Changes to a minibinder against a SnoaL-like polyketide cyclase

The target was a SnoaL-like polyketide cyclase from Bacteroidales.

Target sequence: MNTNRQLIEQFLQFINTGDAAIGKPIISDDVIFYAPTSPEPMKGFEGYMGVLAMMRGAMPDIQWKIEETISEGDKILVRYTMTGTQTQPLMGMPATGKKICVTAMNIYEFKDGKIIREHGLPDMFSLLMQLGVIPAPGQ

Starting binder sequence: MRYREYRAAVKDPKGKSRPERYFIMAVMVVLAAFEGVEPDLDYVTDDPELQRKARELAEFILRQARRR

Backbone model:
């Protein structure tokens, strides 16, 4: 049985490669994940794979780096730096060719050696600013 | 991007998935706010609940902008 911290490290390998074989053993079939980029919570491993594939398709070099974690009970808060280059359209935004480096805060909940929930909060303003979609502050 | 430039750059907005339409509208609201104009969200969807959620996301983004 892997510890919750070990599950987060394997999850990082999964999202940094897009390799379903790495993610499927540690993610519940009934996973629920929330993000401000979706009007409703998203469900299931296949739903998660779809979102990850969309992001990696638009930014093939996308990488997450764990900057810190805070653990309490069956939850871990992870602060990431997310980097990538947008070479294809993403969520209706035209391909910009721009590089991004943004912070994201994600809470993960675990049960029976698997991730059962994620609540994500990326820095949406910085993302849009760095993609050149919206203006920098003071403009 | 200017509001009208972004709006024109989005191809076939009504044909996008529900999450894409939601996000597109949030960006439109943010850009329109920077320019002091009213965004035309009916360009993207006829669903008033999705429009409302998109405005909520836009407000969240705008609050982040004001803190910078």
């Amino acid at each position: 049985m892997n510890t919750n911290r070990q599950l987060i490290e394997q999850f990082l390998q999964f999202i940094n490669t897009g390799d379903a074989a790495i993610g499927k053993p540690i993610i519940s079939d009934d996973v629920i994940f929330y993000a401000p980029t979706s009007p409703e919570p998203m469900k299931g491993f296949e739903g998660y794979m779809g979102v990850l594939a969309m992001m990696r398709g638009a930014m093939p070099d996308i990488q997450w780096k764990i900057e810190e974690t805070i653990s309490e009970g069956d939850k871990i808060l992870v602060r990431y730096t997310m980097t990538g280059t947008q070479t294809q359209p993403l969520m209706g935004m035209p391909a910009t060719g721009k590089k991004i480096c943004v912070t994201a805060m994600n809470i993960y909940e675990f049960k029976d050696g698997k991730i059962i929930r994620e609540h994500g909060l990326p820095d949406m303003f910085s993302l849009l600013m760095q993609l050149g979609v919206i203006p920098a502050p003071g403009q | 991007m200017r509001y009208r430039e972004y709006r024109a750059a989005v191809k076939d907005p009504k044909g996008k998935s529900r999450p894409e339409r939601y996000f597109i509208m949030a960006v439109m609201v943010v850009l329109a706010a920077f320019e002091g104009v009213e965004p035309d969200l009916d360009y993207v969807t006829d669903d008033p609940e999705l429009q409302r959620k998109a405005r909520e996301l836009a407000e969240f983004i705008l609050r982040q902008a004001r803190r910078r």

All structures and binding outcomes described here were predicted by computation, and none was measured.

1. I24L, in the binder's second helix, was predicted to be neutral. Isoleucine had rested on the target's G92, and leucine kept that contact while also reaching M91. Either aliphatic shape appeared to suit this loop, and the parent sequence was retained.

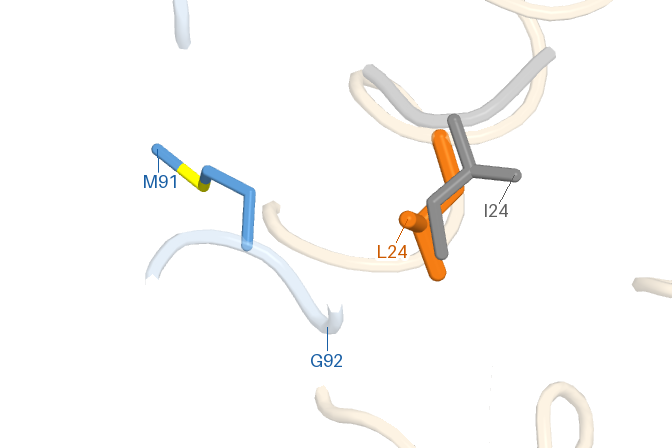
Close-up of I24L with the target's M91 and G92, showing the old side chain in gray, the new one in orange and target residues in blue. Throughout, dashed lines are the polar contacts of just the one model drawn; the text follows the consensus of the predictions, so the two can differ.

2. F23Y and A65P together ranked far worse and were discarded. F23, in the second helix, had nestled among the target's T37, M91, M93, M124 and L128, whereas tyrosine retained only M91. Proline in the third helix lost alanine's contact with the target's F125. A hydroxyl in a largely nonpolar site and a proline in a helix were both plausible causes.

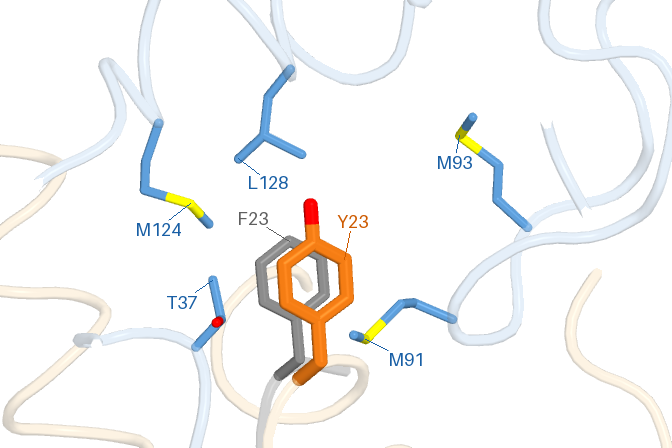
Close-up of F23Y with the target's T37, M91, M93, M124 and L128.

3. Y22H and F34Y, both in the second helix, ranked better and gave the new parent sequence. Histidine still lay along the target's T37, S38 and P39 but lacked tyrosine's hydrogen bond to the P36 backbone. Y34 kept the target's P135 and released I134. The benefit may have arisen in the third helix, where F60 gained the target's P36 and M124, and Q64 hydrogen-bonded to the M124 backbone.

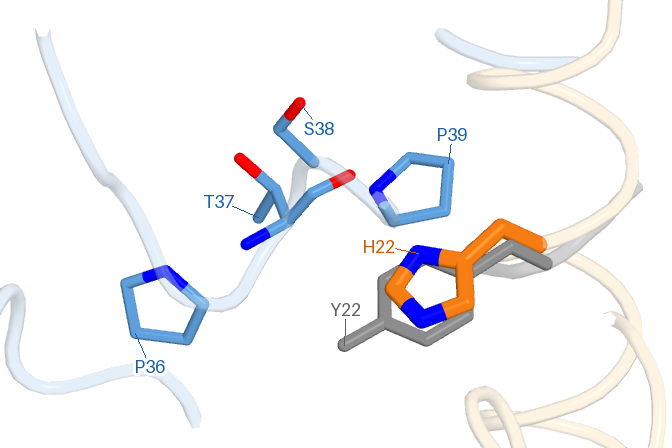
Close-up of Y22H with the target's P36, T37, S38 and P39.

4. P19Q and H22Y, in the second helix, left the ranking about level, and the parent sequence stood. Glutamine lay against the target's T37 to P39 and M91 and hydrogen-bonded to the T37 backbone, where proline had made only glancing contact. Tyrosine recovered its bond to the target's P36. The binder's F60, however, lost the target's P36 and M124, perhaps offsetting these gains.

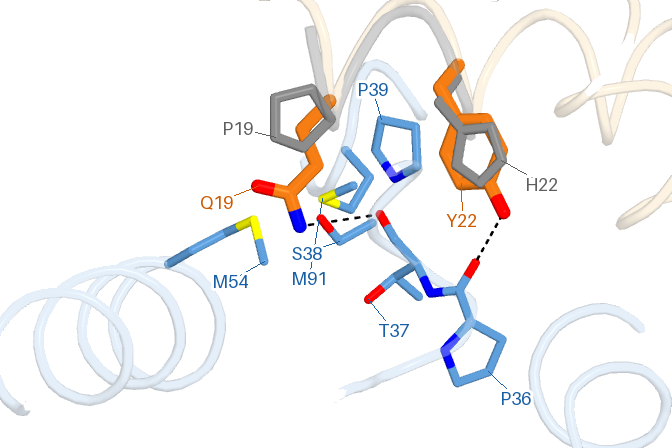
Close-up of P19Q and H22Y with the target's P36, T37, S38, P39, M54 and M91.

5. R18K and A65L were predicted to be strongly deleterious and were dropped. R18, in the second helix, had formed a salt bridge with the target's E40, and A65 had sat against the target's F125. The altered binder could not be placed reliably, so its contacts offered no explanation. Lysine preserved the charge, while leucine may have been too bulky.

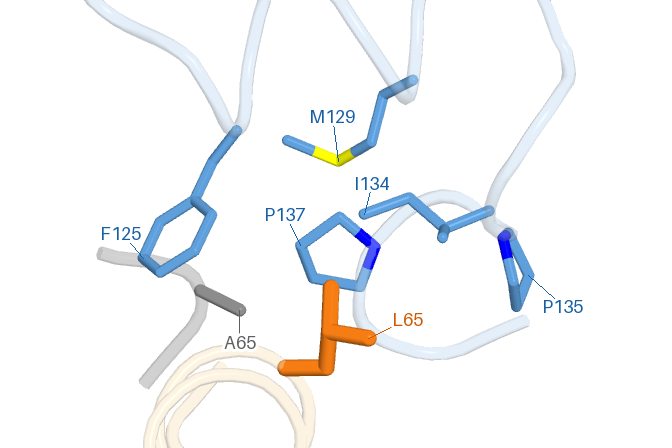
Close-up of A65L with the target's F125, M129, I134, P135 and P137.

6. For L57I and R68Q, the predicted effect was strongly negative, and neither was kept. Isoleucine in the third helix only grazed the target's P36, on which leucine had rested. At the binder's C-terminus, glutamine still touched the target's F125 and P137 but lost arginine's salt bridge to D123 and hydrogen bond to S126. Poorer packing and the missing charge could each have contributed.

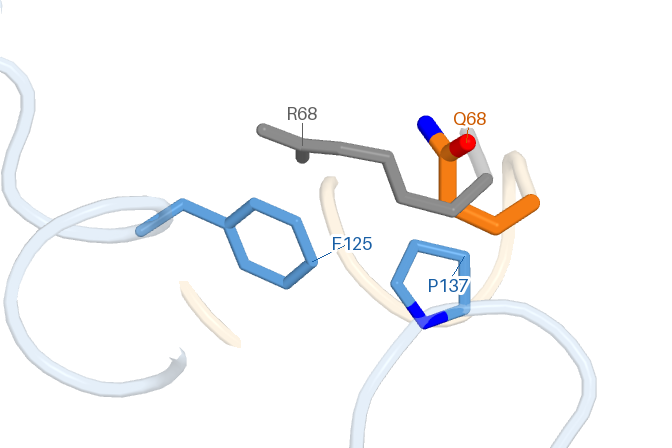
Close-up of R68Q with the target's F125 and P137, the old binder laid onto the new pose.

7. I24G and Y34F, in the second helix, ranked far worse and were rejected. Phenylalanine regained the target's I134, but glycine gave up most of isoleucine's contact with the target's M91 and G92. The binder's M1 and Y6 also left the target's V133. Glycine, which removes packing surface and tends to destabilize helices, was the likelier cause, although it was not tested alone.

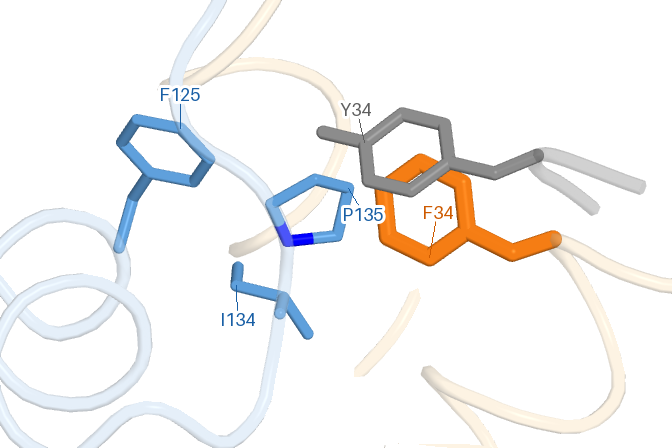
Close-up of Y34F with the target's F125, I134 and P135.

8. V10L and L50I were predicted to be deleterious, leaving the parent sequence in place. Leucine, in the loop after the first helix, settled on the target's G92, which valine had only brushed. Isoleucine in the third helix lost L50's hold on the target's P39, and the binder's K53 lost its salt bridge to the target's E40.

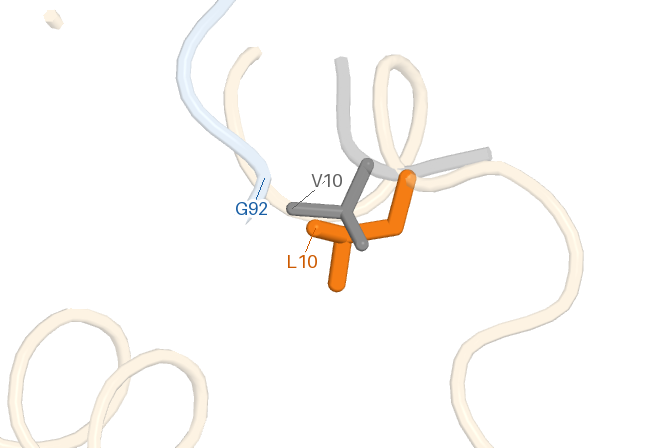
Close-up of V10L with the target's G92.

9. With H22Q and A65S, the design ranked far worse and was set aside. Histidine had covered the target's T37 to P39, and alanine had met the target's F125. No reliable complex emerged to show what had replaced these contacts. Removing a flat ring from the first site or adding a hydroxyl at the second may have been responsible.

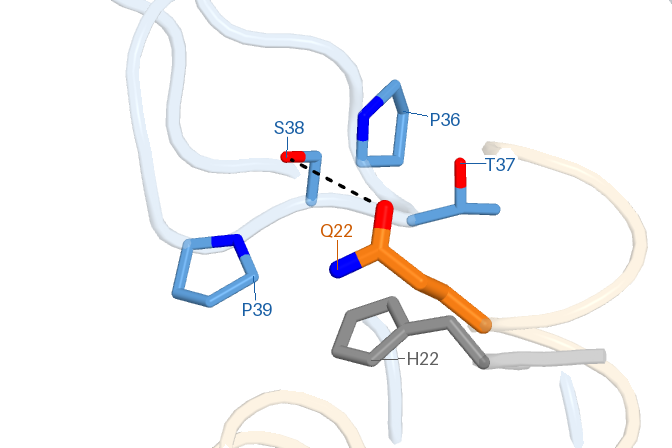
Close-up of H22Q with the target's P36, T37, S38 and P39.

10. L50I alone ranked worse and was not kept. Contact with the target's P39 and the salt bridge from the binder's K53 to the target's E40 again disappeared, so this change could have accounted for design 8. Isoleucine branches closer to the backbone than leucine and probably presented the wrong shape to the proline ring.

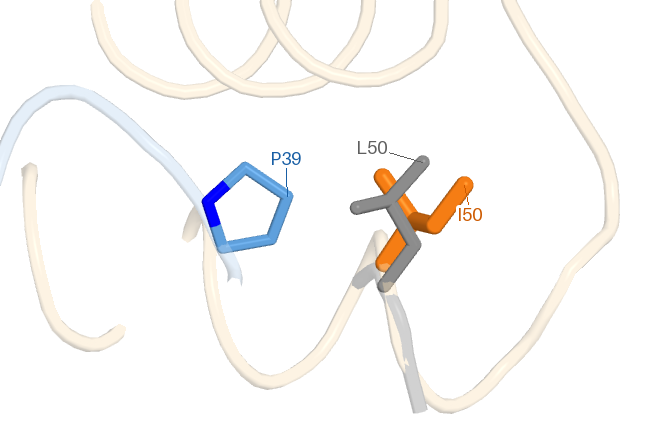
Close-up of L50I with the target's P39.

11. K53P and R68T had a negative predicted effect and were discarded. Proline in the third helix still touched the target's P39 but lost lysine's hydrogen bond to that backbone and its salt bridge to E40. The terminal threonine kept only the target's F125, forfeiting D123, S126 and P137. The design probably suffered from losing positive charges opposite target carboxylates, and possibly from helix distortion.

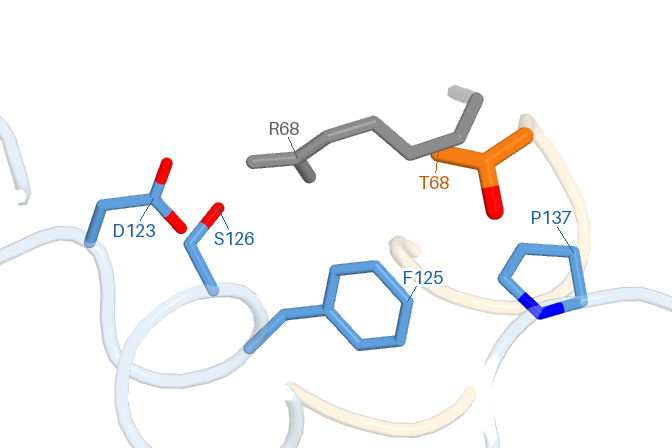
Close-up of R68T with the target's D123, F125, S126 and P137.

12. L31Q, in the second helix, was predicted to be neutral and was not adopted. Glutamine exchanged leucine's packing against the target's I134 for a hydrogen bond to the V133 backbone. This position apparently tolerated a polar side chain that could find a partner.

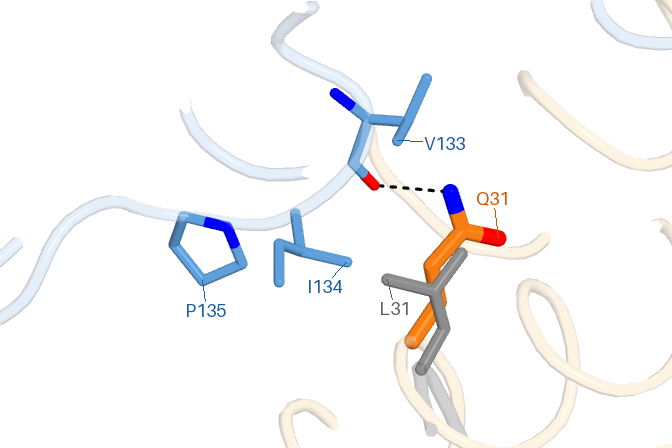
Close-up of L31Q with the target's V133, I134 and P135.

13. P19F and F60Y were predicted to be beneficial, and both entered the parent sequence. Where proline had scarcely met the target, phenylalanine spread across its T37, S38, V51, M54 and M91. Tyrosine in the third helix preserved the ring's contacts with the target's P36, L121 and M124 and added a hydrogen bond to the P122 backbone. Both the nonpolar burial and the new bond could have helped, but their shares were unresolved.

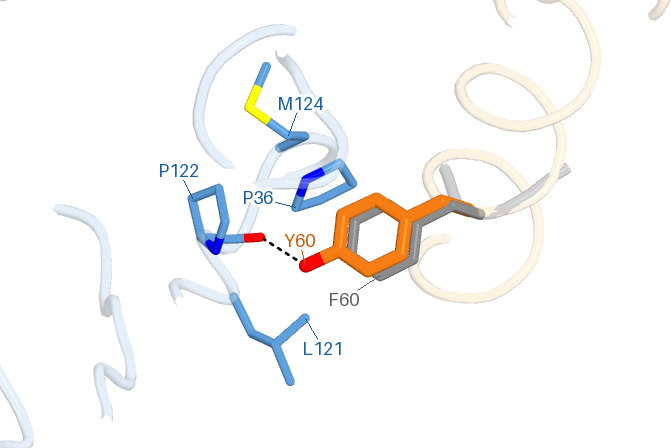
Close-up of F60Y with the target's P36, L121, P122 and M124.

14. L57F, in the third helix, ranked better and was carried forward. Phenylalanine retained leucine's contacts with the target's P36 and T37 and extended to M124, which the binder's I61 relinquished. The larger ring probably filled the space between these target segments more completely.

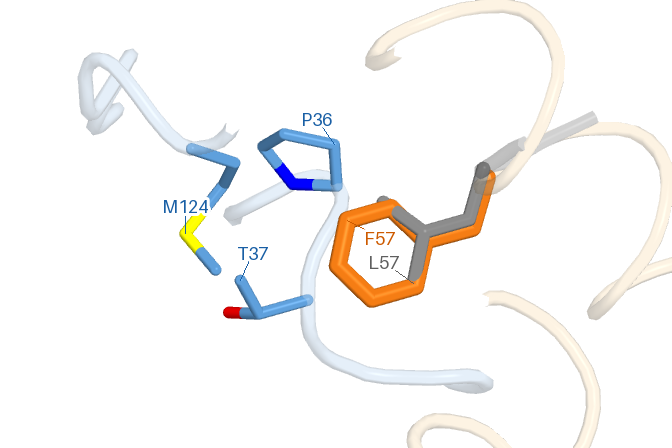
Close-up of L57F with the target's P36, T37 and M124.

15. A9K, in the first helix, made no appreciable difference to the ranking, and the parent sequence remained. Alanine had just skimmed the target's G92, while lysine reached P94. That contact was probably too peripheral to matter.

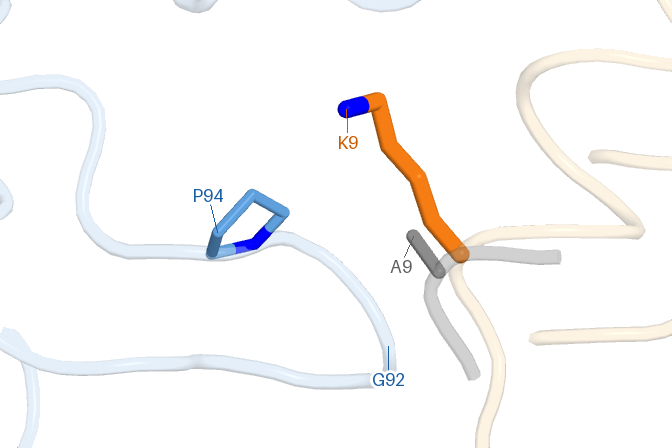
Close-up of A9K with the target's G92 and P94.

16. R18K and Q64I ranked far worse and were dropped. Lysine maintained the salt bridge to the target's E40. Q64, in the third helix, had hydrogen-bonded to the backbone of the target's P122, M124 and F125, whereas isoleucine merely leaned on F125. The binder's F23 and V27 also lost the target's L128. The missing hydrogen bonds seemed the likelier cause, though R18K could not be excluded.

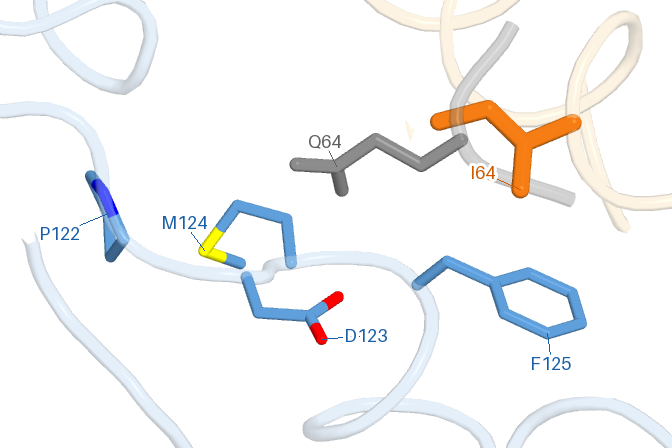
Close-up of Q64I with the target's P122, D123, M124 and F125.

17. For F19Q and F57L, the predicted effect was negative, and neither was retained. Glutamine touched only the target's M91, abandoning T37, S38, V51 and M54, and leucine no longer reached the target's M124. Reversing the change from design 14 probably explained some of the decline, and losing the ring at position 19 may have added to it.

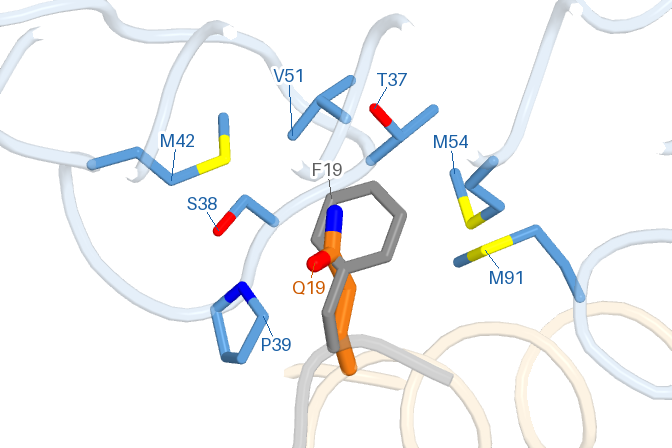
Close-up of F19Q with the target's T37, S38, P39, M42, V51, M54 and M91.

18. F19L and Q64I were predicted to be strongly deleterious and were rejected. Leucine contacted the target's S38, M42 and M91 but fell short of V51 and M54. Isoleucine again removed glutamine's backbone hydrogen bonds, and the binder's Y60 lost the target's P36 and L121. The resemblance to design 16 implicated Q64I without isolating it.

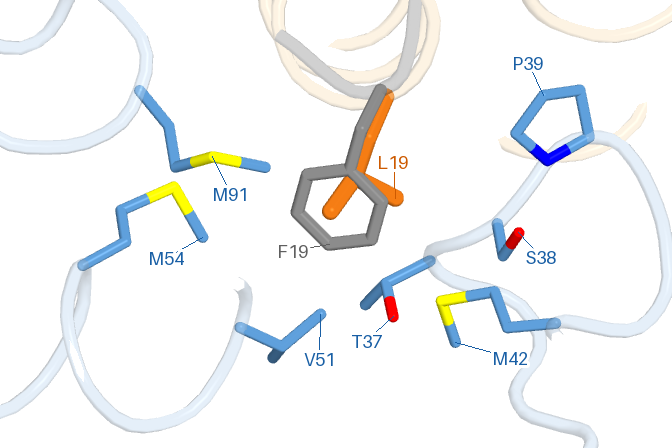
Close-up of F19L with the target's T37, S38, P39, M42, V51, M54 and M91.

Design 14 was the best overall, carrying P19F, Y22H, F34Y, L57F and F60Y. It ranked far better than the starting binder and had a confidently predicted interface.

Final binder sequence: MRYREYRAAVKDPKGKSRFERHFIMAVMVVLAAYEGVEPDLDYVTDDPELQRKAREFAEYILRQARRR

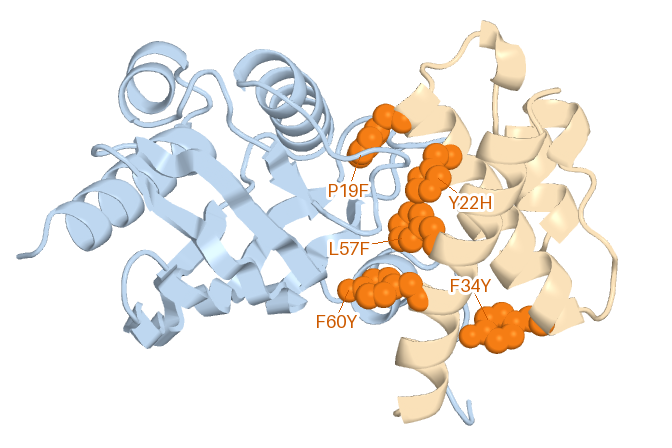
The whole final complex, with the target in pale blue, the binder in pale orange and side chains that differ from the start as orange spheres.

The predictions favored an interface carried by the binder's second and third helices, with aromatic rings on the target's nonpolar surfaces. F19 reached the target's V51 and M54, F23 met its M91, M124 and L128, F57 spanned its P36 and M124, and Y60 combined packing with a hydrogen bond to its P122. The binder's H22 and L50 rested on the target's P39. The favored polar groups were binder Q64 against the target's backbone at P122, M124 and F125, binder R18 and K53 opposite the target's E40, and binder R68 opposite its D123. Binder positions 9 and 31 were tolerant, and position 24 accepted leucine.

The clearest change to avoid was L50I. On the weaker evidence of paired changes, the predictions also disfavored helical proline at binder positions 53 and 65, glycine at 24, tyrosine at 23, glutamine at 22, isoleucine at 57 or 64, loss of the ring at 19 or the charge at 68, and side chains larger than alanine at 65.